The target is an isochorismatase-like domain-containing protein.

Target sequence: MGQNALIVADMLNDFLDPGGSLYVGARARQIIPFVAQKIAEFRTRAGVVIFVCDAHAPDDREFRYFPAHAVKGSWGARIIPELPPAPGDYQVEKTRYSAFAHTNLDDILKQEQVTEVHVVGVMTSICVMETVKELFDRDLPALVYRQGVADSDPEAHAFALKQMQRVLGAQVV

Starting binder sequence: DEDEALFQEALENLSDEDRKKALDGRANGHQITIEIQPLKDGDHHFIQVIIYNHETLRGEVIQLAVPKENIKLPIPER

Every statement about binding here comes from a prediction of the interface, so structures and outcomes alike are computed, not measured.

V61N is predicted to bind more loosely than the starting design, which remains the current lead. On the binder's third strand, V61 rests against target E82 and P84. Asparagine keeps P84 and hydrogen-bonds to the backbone of target P81, but gives up E82. Binder F46 and Q63 also pick up target P87 and P84, respectively, yet these additions apparently do not repay the loss of valine's nonpolar fit.

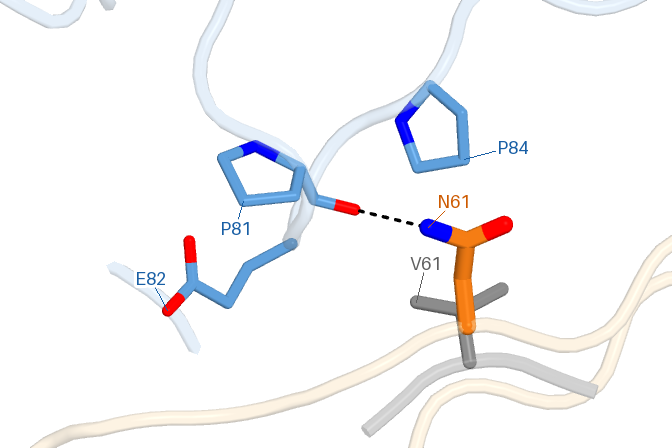
V61N beside target P81, E82 and P84, with the old side chain in gray, the new one in orange and target residues in blue. Throughout, dashed lines are the polar contacts of just the one model drawn; the description keeps to bonds found in a majority of the models.

The predicted effect of Y52P/R58W is much weaker binding. Binder Y52, on the second strand, covers target I32 and P33 and hydrogen-bonds to the backbone of R29, while binder R58, on the third, forms a salt bridge with target D17. The variant cannot be placed reliably on the target. Proline may disrupt the strand, but the two substitutions are not tested separately.

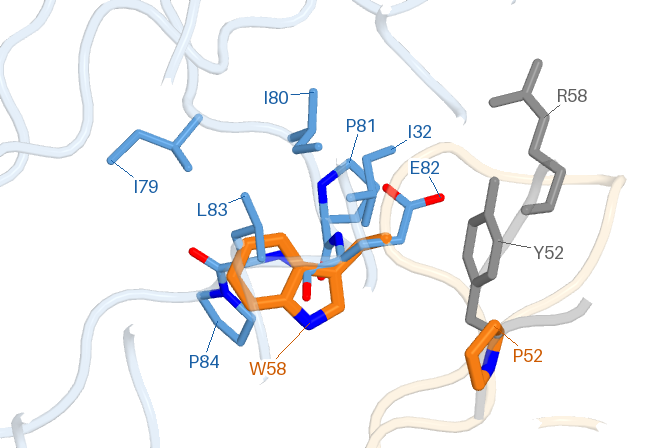
Y52P/R58W laid onto the earlier design's pose, near target I32 and I79 through P84.

The Y52V/V61L variant is expected to bind far more weakly than the current lead. No dependable complex emerges, so only the old contacts can guide us. Valine lacks the ring and hydroxyl with which binder Y52 reaches target R29, I32 and P33, and leucine may fit differently against target E82 and P84. Either change could be responsible.

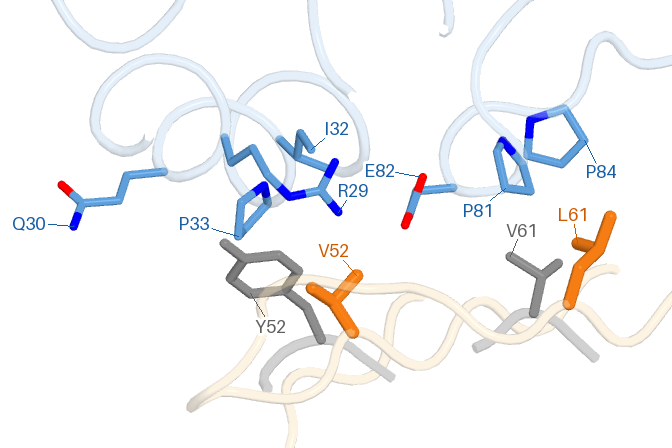
Y52V/V61L with target R29, I32, P33, E82 and P84.

Q31F/V61T is predicted to be neutral for binding, and is not carried forward. Binder position 31, on the first strand, touches target P33 as either residue. Binder T61, like the earlier asparagine, keeps target P84 and trades E82 for a hydrogen bond to the P81 backbone. Its valine-like shape may make it more tolerable, though phenylalanine could be masking a cost.

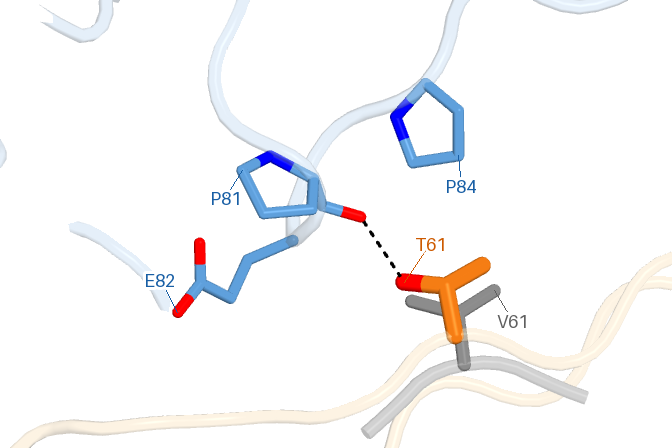
V61T beside target P81, E82 and P84.

G59S points to a large loss of predicted affinity. Binder G59, on the third strand, makes a backbone hydrogen bond to target E82, and with serine the model finds no convincing way to bind. The chains may approach so closely here that even a small side chain is too much.

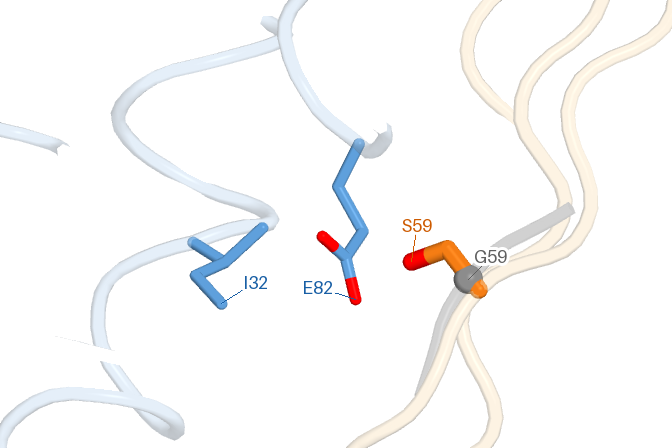
G59S near target I32 and E82.

For L57K, the prediction is that binding is sharply down. Binder L57, also on the third strand, lies against target A26, R29 and Q30, and its backbone hydrogen-bonds to R29. The variant's placement is uncertain, but a positive charge beside that arginine is plausibly a poor replacement for nonpolar packing.

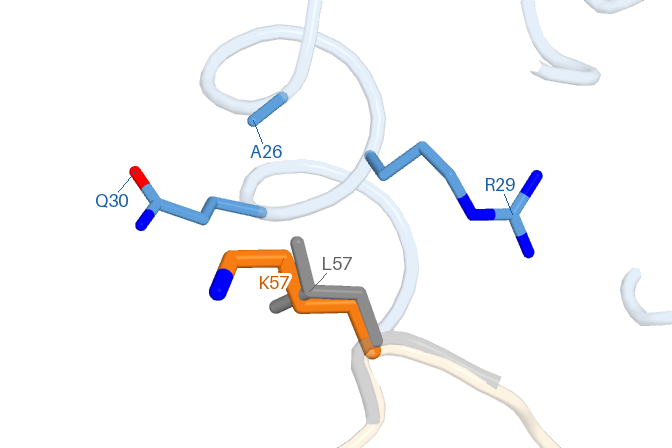
L57K beside target A26, R29 and Q30.

T33I is predicted to bind much more tightly, and becomes the current lead. On the binder's first strand, threonine touches only target Q37, whereas isoleucine spans P33, A36 and Q37 along the target helix. Exchanging a hydroxyl for more hydrocarbon seems to suit this largely nonpolar patch. Binder F46 and Q63 also gain target P87 and P84, although they do that in V61N too.

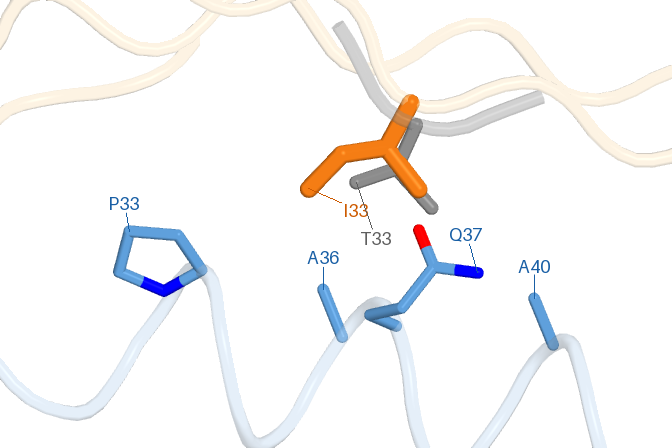
T33I against target P33, A36, Q37 and A40.

The expected effect of R58Y is that binding gets neither stronger nor weaker, so arginine stays. Binder R58 pairs with target D17 but also sits near the like charge of target R29. Tyrosine drops both interactions and leans on R29, so the lost attraction may be balanced by packing and reduced repulsion.

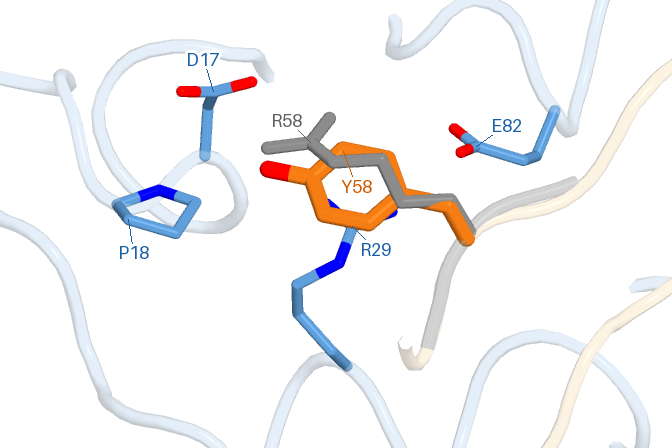
R58Y among target D17, P18, R29 and E82.

The I33N/Q63S variant is predicted to show far weaker binding than the current lead. Binder N33 only grazes target P33, A36 and Q37, and serine on the third strand loses the contact that Q63 makes with target P84. This fits a need for nonpolar packing at binder position 33, though both substitutions may contribute.

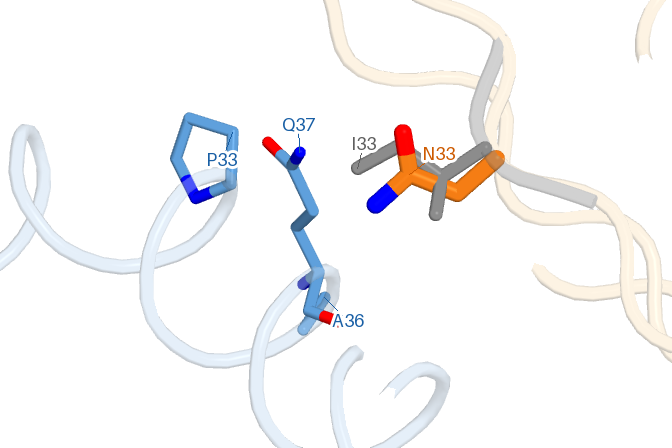
I33N beside target P33, A36 and Q37.

V61R is a large predicted loss for binding. Arginine touches target P81 and P84 and hydrogen-bonds to the P81 backbone, but loses valine's contact with target E82 and forms no salt bridge to it. Together with the asparagine and threonine results, this suggests that binder position 61 prefers a compact, branched side chain.

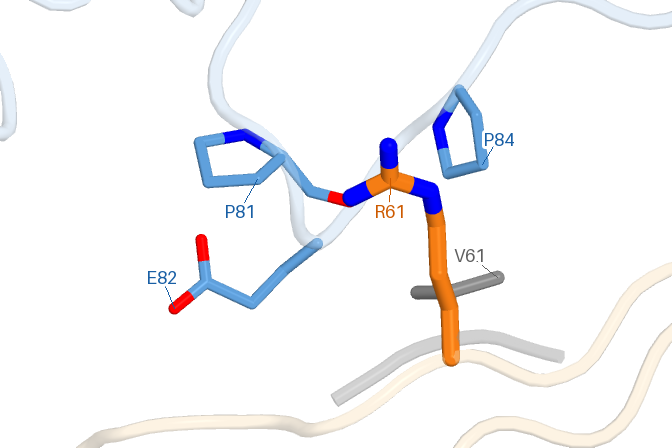
V61R beside target P81, E82 and P84.

E35A/Y52W points to a gain in predicted affinity, and joins T33I in the current lead. On the binder's first strand, alanine still touches target A40 and R43, without glutamate's salt bridge to R43. Tryptophan gives up tyrosine's hydrogen bond to target R29, keeps I32 and P33, and reaches E82. Elsewhere, new hydrogen bonds link binder I36, Q37 and Q48 to target T44, P87 and R43, respectively, while binder L57 slips off target A26. A broader ring and a slightly reseated sheet could both help, so neither substitution earns sole credit.

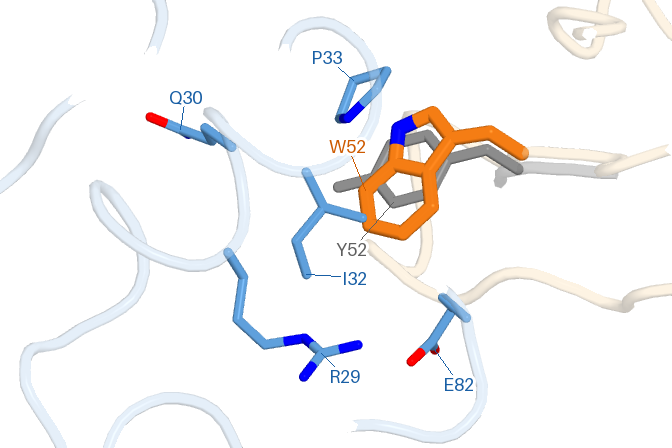
Y52W among target R29, Q30, I32, P33 and E82.

For I33M/I50Y, predicted binding falls steeply. Methionine touches the same target residues as binder I33. On the second strand, I50 hardly reaches target A36 and E82, whereas tyrosine meets A36 and hydrogen-bonds to target R43. Binder W52 loses target E82, which might reflect crowding, but the contacts do not readily explain so large a drop.

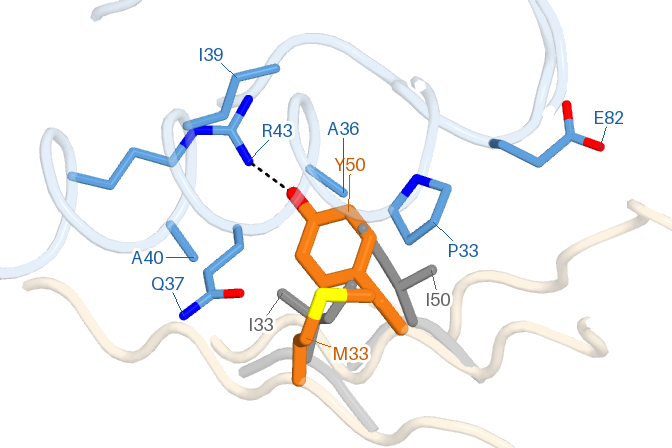
I33M/I50Y with target P33, A36, Q37, R43 and E82.

I33Y/L57W is expected to bind far more loosely than the current lead. Binder I33 normally fits against target P33, A36 and Q37, and binder L57 against target A26, R29 and Q30. With large rings at both sites, no trustworthy arrangement is found, perhaps because one or both are too bulky.

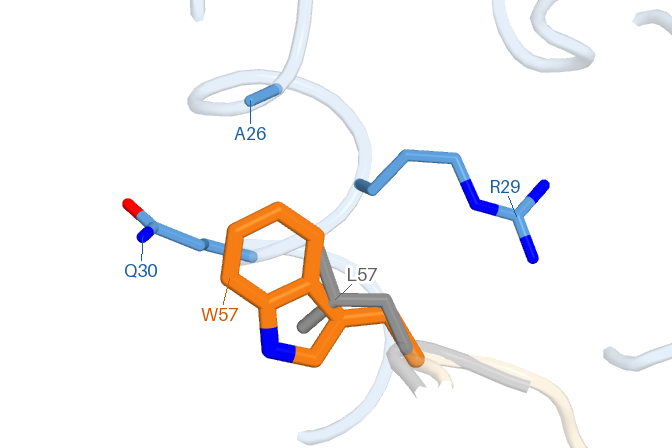
L57W beside target A26, R29 and Q30.

The predicted effect of I34V/I50L is stronger binding, and both substitutions enter the current lead. Binder position 34, on the first strand, only brushes target A40 and T44 before and after. Leucine at 50 settles against target E82, which isoleucine scarcely reaches. Binder Q48 also gains target P84, while binder H54 loses target P33. Leucine's different branching is a plausible cause, but the valine may contribute indirectly.

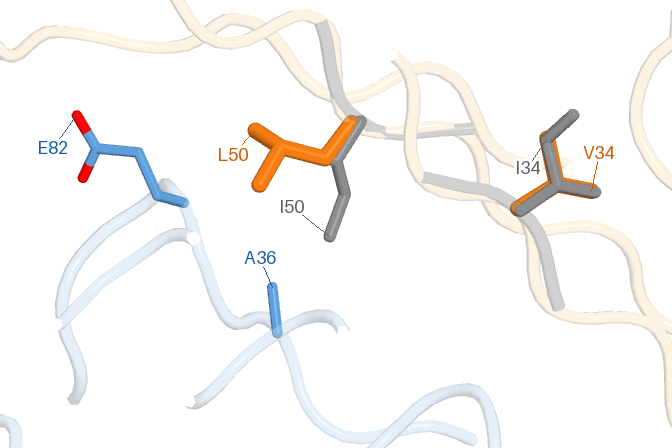
I34V/I50L with target A36 and E82.

The L6D/I33P variant is predicted to bind much more weakly. Binder L6, on the first helix, rests on target T44, and aspartate puts a charge in its place. Proline removes the isoleucine that covers target P33, A36 and Q37, and may distort the first strand. The model gives no reliable complex in which to distinguish these effects.

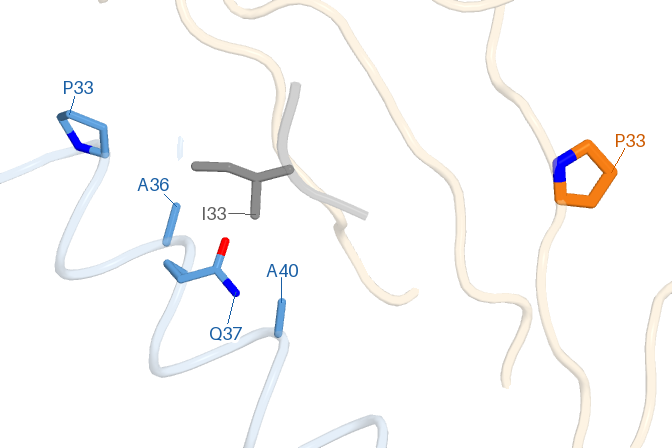
I33P laid onto the earlier design's pose, beside target P33, A36, Q37 and A40.

V34K/R58H is expected to be a large loss for binding, and its position on the target is unresolved. Histidine is unlikely to preserve the salt bridge from binder R58 to target D17, but tyrosine gives that up with little effect. Since binder V34 only skims target A40 and T44, lysine might instead disturb the binder's own fold. The contacts cannot settle this.

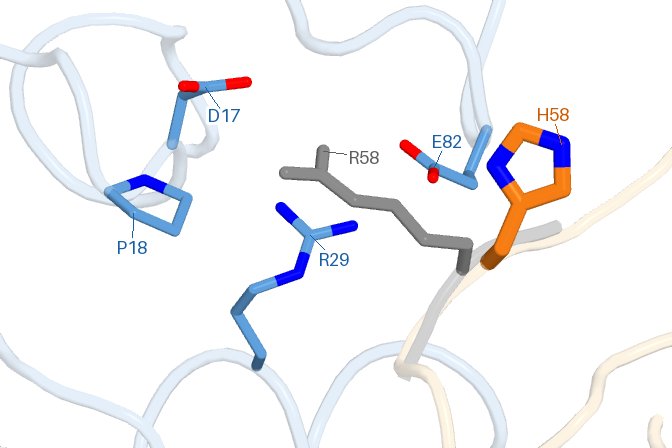
R58H laid onto the earlier design's pose, among target D17, P18, R29 and E82.

Q37S/Q48F points to a large loss of computed affinity. On the binder's first strand, serine largely surrenders glutamine's contact with target R43. On the second, phenylalanine touches target P84 and A86 but cannot make the hydrogen bonds from binder Q48 to target R43 and the P84 backbone. Binder L6 and I36 also lose target T44, and binder F46 loses target A86, suggesting that this whole end of the interface loosens.

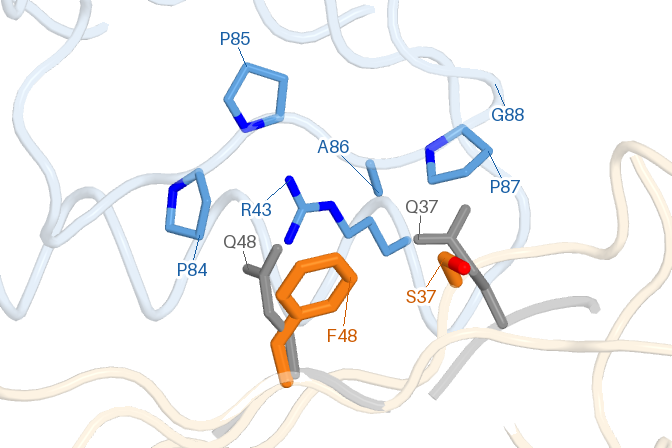
Q37S/Q48F near target R43 and P84 through G88.

The best design overall carries T33I/I34V/E35A/I50L/Y52W. It has a confidently modelled interface and is predicted to bind far better than the start.

Final binder sequence: DEDEALFQEALENLSDEDRKKALDGRANGHQIIVAIQPLKDGDHHFIQVLIWNHETLRGEVIQLAVPKENIKLPIPER

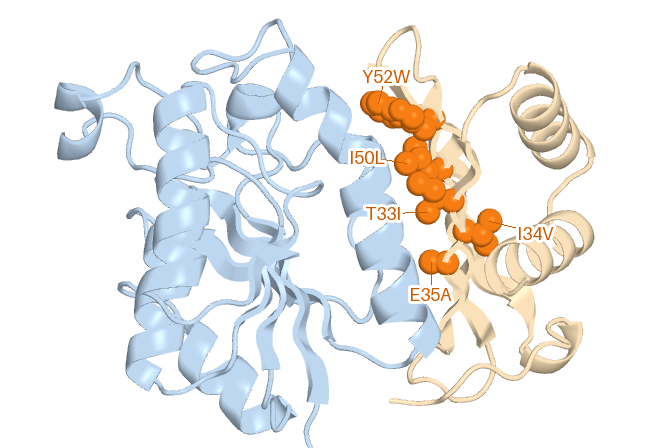
The whole final complex, with the target in pale blue, the binder in pale orange and side chains that differ from the start as orange spheres.

Against this target, the predictions favor a binder sheet carrying well-fitted nonpolar side chains. The clearest case is isoleucine at binder position 33, over target P33, A36 and Q37. Tryptophan at 52, spanning target I32, P33 and E82, is favored together with a small alanine at 35. Leucine at 50, against target E82, is favored together with valine at 34. The binder's third strand does well with leucine at 57, glycine at 59 and a compact, branched residue at 61. Among polar contacts, the binder's Q37 and Q48 near target R43 appear worth keeping as a pair, while position 58 accepts either arginine or tyrosine.

The predictions argue against lysine at binder position 57, serine at 59, and asparagine or arginine at 61. With less certainty, because the substitutions come in pairs, they also disfavor prolines in the strands, polar or bulky residues at 33, and a large ring at 50. An added hydrogen bond is a poor guide by itself here, since several variants gain one and are still predicted to bind more weakly.